Engineer: The target is bacterial 3-dehydroquinate dehydratase: MATSRPRVAVIHGPNLNLLGTREPEVYGTLTLAELDASLIALGDELSVDVECQQRNSEGAIIDLLHAARGRVGGVIINPGGYTHTSVAIHDAIKAIAVPTVEVHLSNTYQREAFRQRSLTAAACVGAIIGLGAASYHLALRHLAALLRAPQA

The starting minibinder is: MELAVVPVIDEEEGRIEYRIFNVPEELADSDDVDELYRNARGVIRFFVPAGEEAKYERALRIIIAALADFAGMSEEEVAAKIDGARLREYER

Where does it sit?

Analyst: Every structure and outcome here is computed, with no binding measurements behind it. The binder has 92 residues, and the target residues named here are all numbered above 100. Binder strand 3 pairs with the backbone of target V125, A127 and I129. Binder helix 2 lies against target L131, H142, A145 and L146, while helix 1 and the following loop meet target N107, Y109 and Q110.

Engineer: Take D34F/R38M/F47K. In helix 1, D34 has no steady contact and R38's backbone bonds to Q110; in strand 3, F47 covers C124, V125 and G126. What is the expected effect?

Analyst: Binding is expected to diminish greatly, and no reliable pose emerges. Lysine may suit F47's nonpolar patch poorly, but the edits cannot be separated.

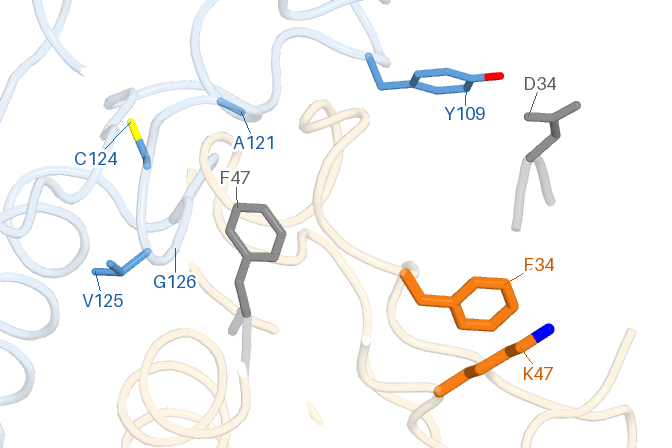
F47K and D34F are laid onto the baseline pose near target Y109 and V125, with old side chains gray, new ones orange and target residues blue. Each close-up shows one of several predicted models, with close polar atoms joined by dashes; a bond that most other predictions lack is treated as absent in the text.

Engineer: R15 in strand 2 bonds to A122's backbone, and R58 in helix 2 grazes R148. Would binding suffer with R15L/R58M?

Analyst: Yes, it is predicted to suffer. M58 reaches A149, but L15 makes no lasting contact and F47 leaves C124. Losing R15's hydrogen bond may contribute.

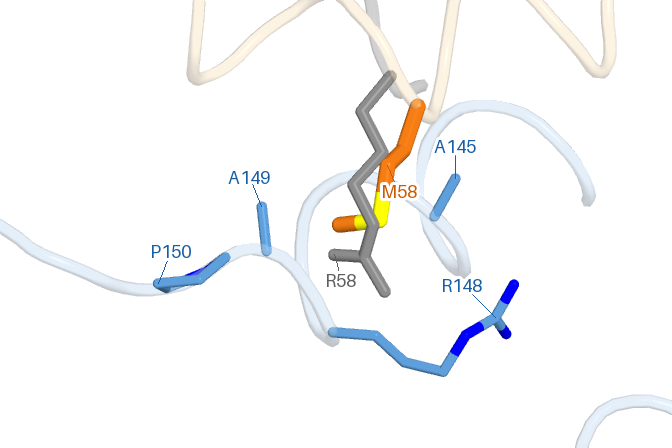
R58M is shown with target A145, R148 and A149.

Engineer: F46 in strand 3 rests on H142. Can I order F46D without losing binding?

Analyst: No, predicted binding drops sharply, with no dependable placement. Aspartate probably puts a charge where the strand needs nonpolar bulk.

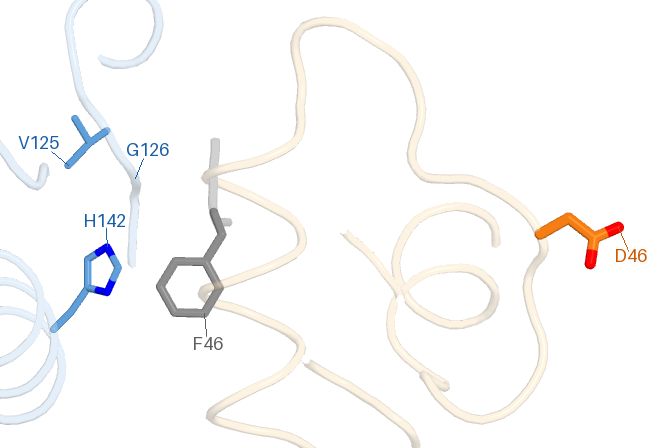
F46D is laid onto the baseline pose near target V125 and H142.

Engineer: K55 in helix 2 has no regular partner. Is binding worse or better with K55H?

Analyst: Most likely neither, by the prediction. H55 touches L146 and A149 and bonds to P150's backbone, but these peripheral contacts seem to add little. The baseline stays.

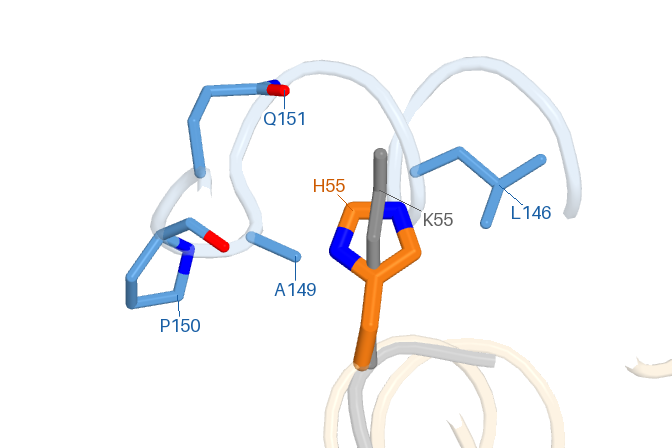
K55H is shown with target L146, A149 and P150.

Engineer: What should D34E/I44E do? D34 lacks a steady partner, while I44 in strand 3 lies against I128 and L131.

Analyst: It is expected to diminish binding. E34 remains unengaged, E44 keeps only I128, and R45 loses its packing against A127, though F46 gains I128. A carboxylate probably suits this hydrophobic patch poorly.

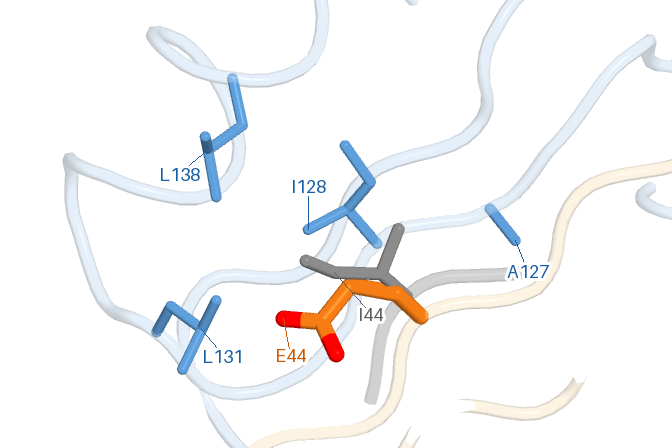
I44E is shown with target I128, L131 and L138.

Engineer: Would binding suffer with A40K/F47V? The backbone of loop residue A40 bonds to N107 and Q110, and F47 covers the V125 patch.

Analyst: Yes, severely in the prediction, which cannot place the binder confidently. Lysine may crowd the loop, or valine may leave the patch underfilled.

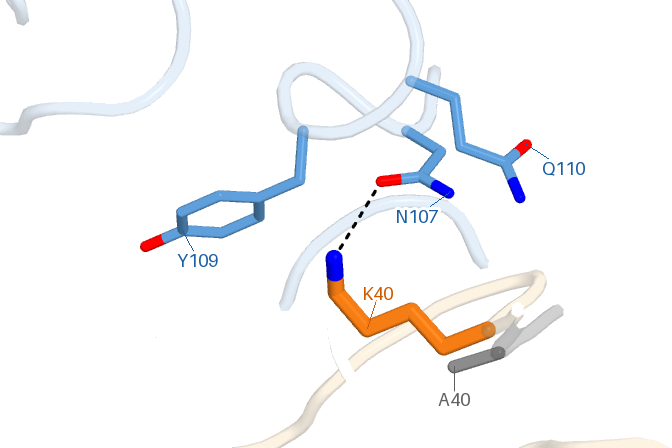
A40K is shown with target N107, Y109 and Q110.

Engineer: R15 bonds to A122, and A59 in helix 2 touches L146. Can I safely order R15V/A59L?

Analyst: No, predicted binding drops. V15 loses the bond and L59 shifts to H142, while R45, F46 and F47 each shed a contact. Leucine may displace F46 from H142, though losing R15 could also matter.

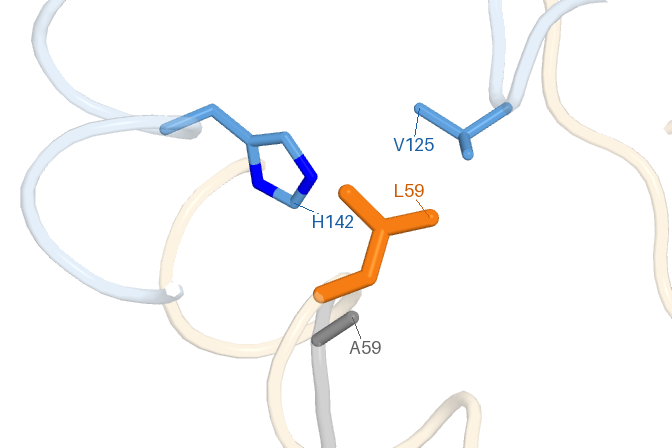
A59L is shown near target V125 and H142, with the old binder laid onto the new pose.

Engineer: Does binding get worse or better with D34I, given that D34 has no lasting hold on the target?

Analyst: Much worse in the model, and no clear pose remains. The contacts do not explain this. An acidic residue here may support the binder's own structure around helix 1.

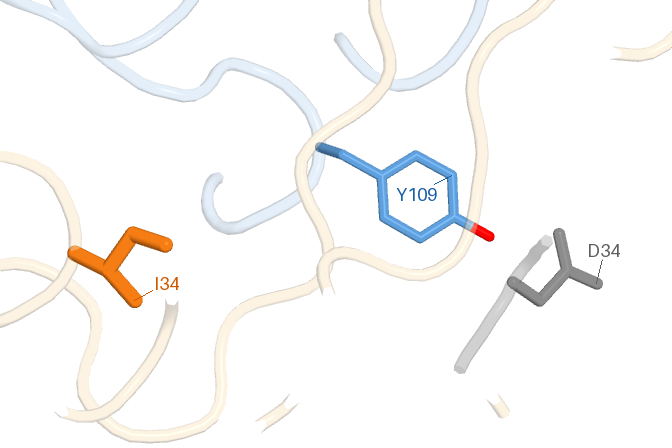
D34I is laid onto the baseline pose near target Y109.

Engineer: F70 in helix 2 leans on L131. What is the expected effect of F70Y?

Analyst: Essentially none is expected. Y70 keeps L131, probably because the ring is preserved, and K55 picks up L146. The starting design remains the baseline.

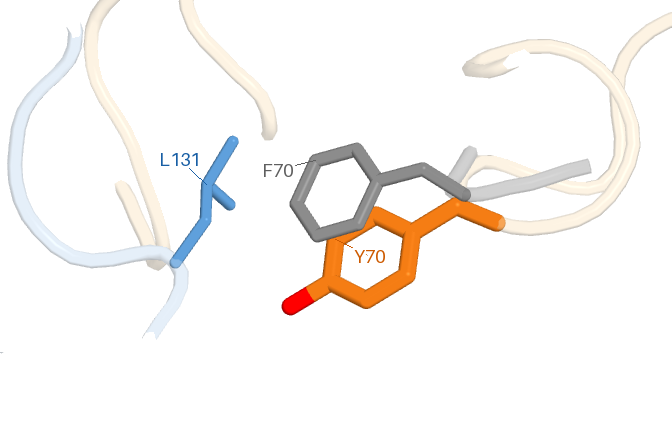
F70Y is shown with target L131.

Engineer: V43 in strand 3 pairs with I129's backbone, F46 rests on H142, and K55 is unengaged. Would V43L/F46R/K55M hurt binding?

Analyst: Yes, predicted binding suffers badly, leaving no trustworthy pose. As with F46D, replacing the ring with a charge is a plausible cause, although the other edits may contribute.

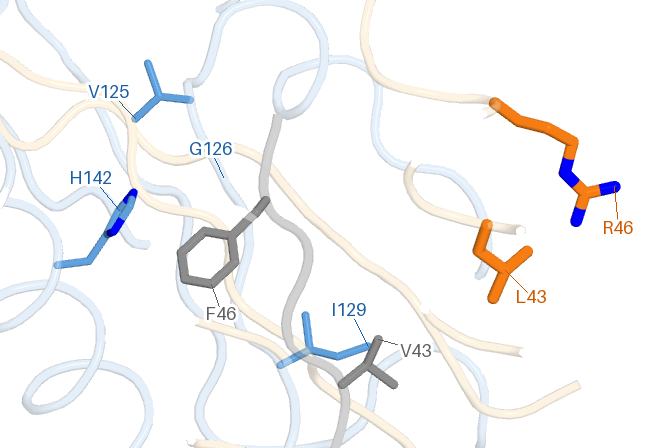
V43L and F46R are laid onto the baseline pose near target V125, I129 and H142.

Engineer: Can I order D34E/F46Q without worry? It changes the unpartnered D34 and the ring against H142.

Analyst: No, computed binding falls steeply and the placement becomes uncertain. Glutamine is neutral, so losing nonpolar bulk at 46 may be enough, though D34E is not ruled out.

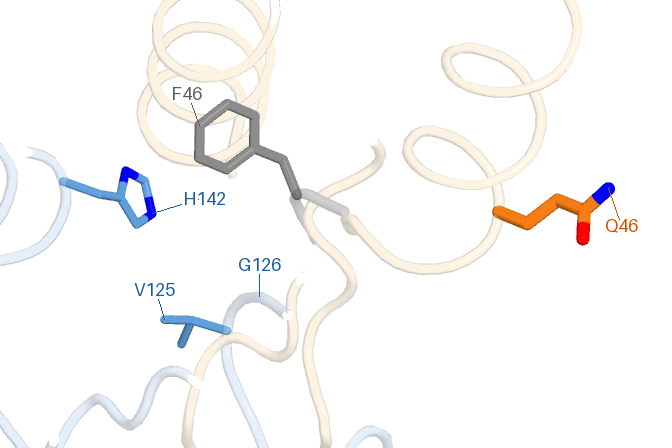
F46Q is laid onto the baseline pose near target V125, G126 and H142.

Engineer: Along helix 2, R58 grazes R148, A59 touches L146, and A66 just brushes L138 and R141. Is binding worse or better with R58F/A59R/A66L?

Analyst: Better, by the prediction, and this becomes the baseline. F58 meets L146, A149 and Q151, R59 keeps L146, and L66 reaches R141 and H142. V43 gains Y109, while F46 leaves H142 and F47 leaves C124. Larger side chains probably fill space between the helices, but no single edit can take the credit.

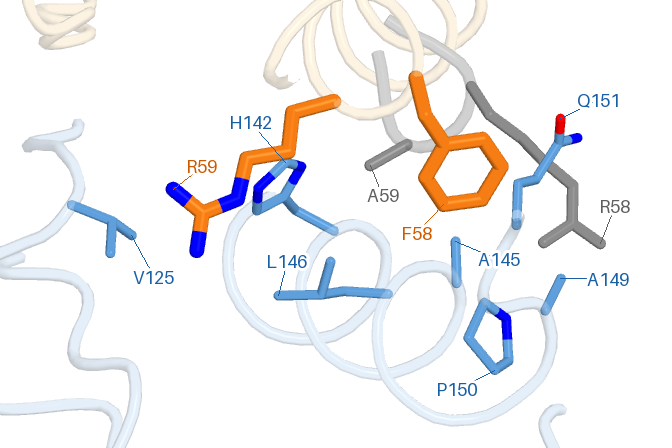
R58F and A59R are shown with target L146, A149 and Q151.

Engineer: In this baseline, I44 touches I128, and F70 touches L131 and L138. What should I44V/F70Y do?

Analyst: It is expected to leave binding about the same, so neither edit is kept. V44 retains I128 and Y70 adds A134, while V43 loses Y109. Both swaps seem to preserve enough nonpolar contact.

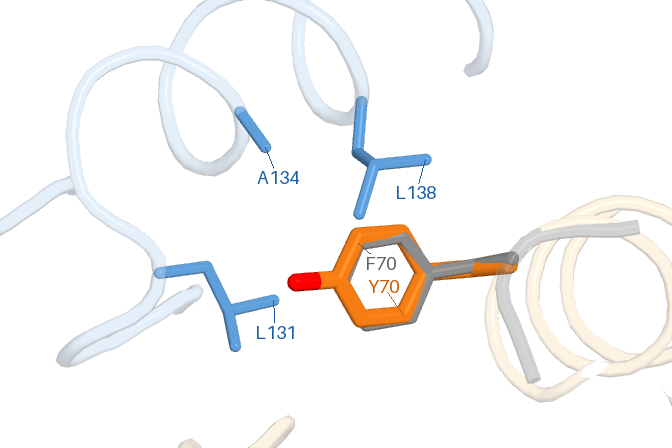
F70Y is shown with target L131, A134 and L138.

Engineer: F47 now covers A121, V125 and G126, R59 meets L146, and I63 in helix 2 meets H142. Would binding suffer with F47I/R59N/I63L?

Analyst: Yes, modelled binding weakens. I47 keeps only the backbone bond to V125, N59 hardly reaches L146, L63 disengages, and F58 leaves L146. Strand pairing apparently cannot make up for the lost side-chain packing.

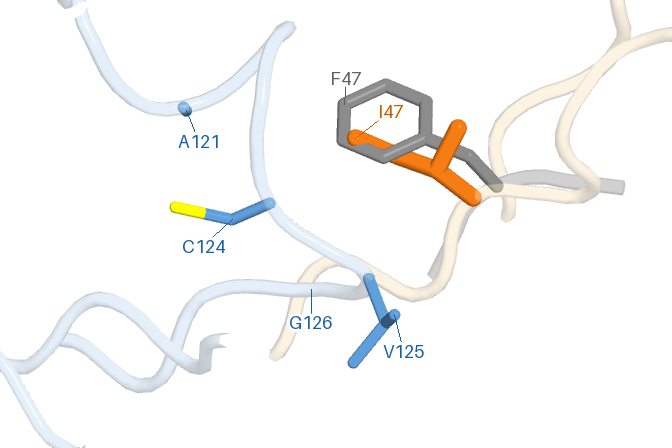
F47I is shown with target A121, V125 and G126.

Engineer: I62 in helix 2 sits against H142, A145 and L146, and F70 against L131 and L138. Can I order I62V/F70L without losing binding?

Analyst: Yes, binding is predicted to hold steady, and the baseline stays. V62 keeps only A145 and L70 only L131, but L66 gains L138, which may compensate.

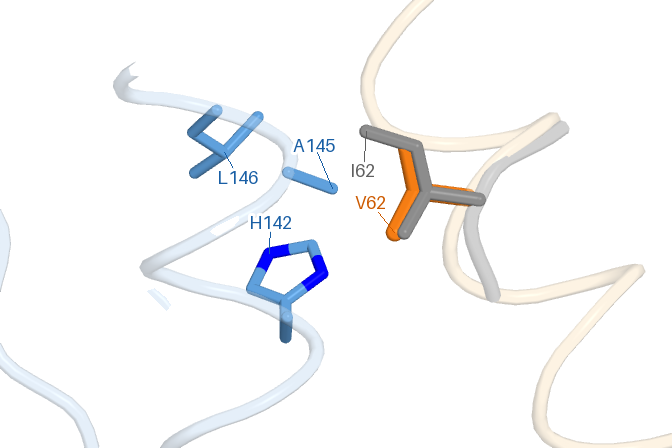
I62V is shown with target H142, A145 and L146.

Engineer: Is binding worse or better with I62M, at that same spot against H142, A145 and L146?

Analyst: It is predicted to be better, and I62M joins the baseline. M62 keeps the same partners. F46 regains H142, F47 trades G126 for A122, and L66 gains L138, while R59 leaves L146 and I63 leaves H142. Flexible, unbranched methionine may let its neighbours settle more comfortably.

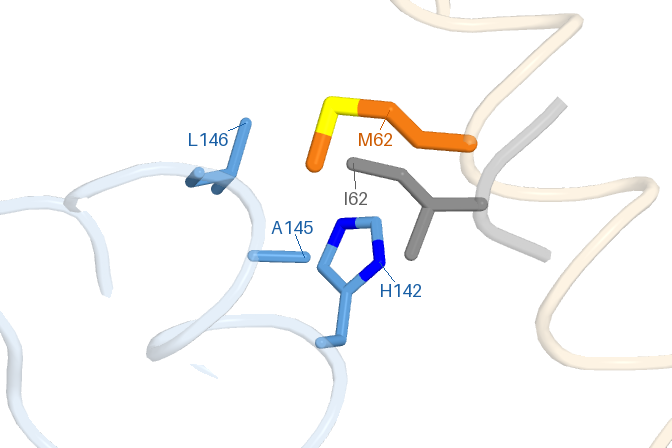
I62M is shown with target H142, A145 and L146.

Engineer: I44 now contacts I128 and L131, and F58 contacts A149. What is the expected effect of I44F/F58R?

Analyst: It is expected to enhance binding, and both edits carry forward. F44 spans I128, L131 and L138, while the restored R58 only skims A145 and L146. Among nearby shifts, V43 trades Y109 for I129 and L66 gains H142. Fuller coverage of the hydrophobic patch by F44 is the likely reason, though that edit is not isolated.

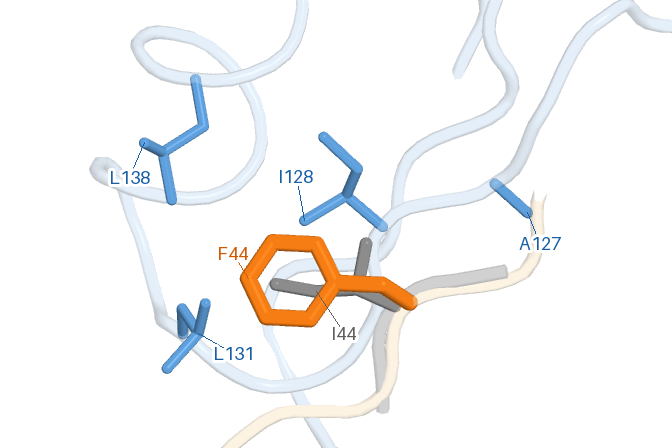
I44F is shown with target I128, L131 and L138.

Engineer: Y37 in helix 1 rests on Y109 and bonds through its backbone to N107, while R41 in strand 3 grazes G130 and L131. Would binding suffer with Y37M/R41F?

Analyst: No, it holds steady in the prediction, and the baseline is unchanged. Both new residues keep the old contacts, and V43 regains Y109. A backbone bond and a glancing contact probably depend little on side-chain identity.

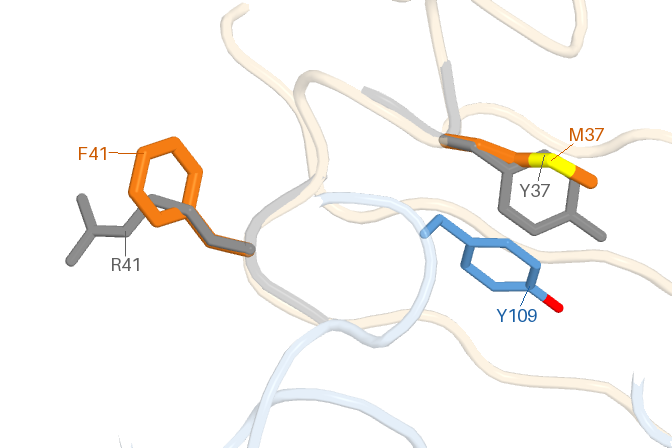
Y37M and R41F are shown with target Y109.

Engineer: Which design is best overall?

Analyst: The one carrying I44F/A59R/I62M/A66L, with a confidently modelled interface and far better predicted binding than the start: MELAVVPVIDEEEGRIEYRIFNVPEELADSDDVDELYRNARGVFRFFVPAGEEAKYERRLRMIIALLADFAGMSEEEVAAKIDGARLREYER

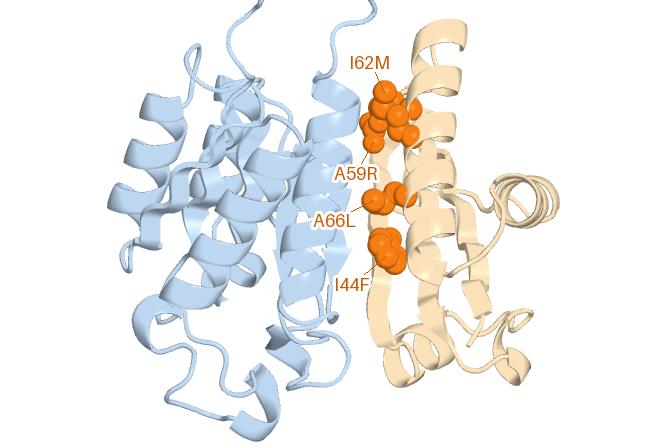
The final complex shows the target in pale blue, the binder in pale orange, and side chains that differ from the start as orange spheres.

Engineer: What does this target want from a binder?

Analyst: The predictions favor a strand whose backbone at 43, 45 and 47 pairs with target I129, A127 and V125. They favor aromatic side chains along it: F44 over I128, L131 and L138, F46 against H142, and F47 on the V125 patch. On helix 2 they favor flexible M62 against A145 and L146 and nonpolar L66 against L138 and H142, alongside R59, which bonds to V125's backbone in the final design.

They also favor keeping R15's bond to A122 and the backbone bonds from 37, 38 and 40 to N107 and Q110. Positions 37, 41, 55 and 70 tolerate some change. The predictions disfavor polar or charged residues at 46 and nonpolar ones at 34. Judging from combined edits only, they also disfavor an acid at 44 and losing the ring at 47.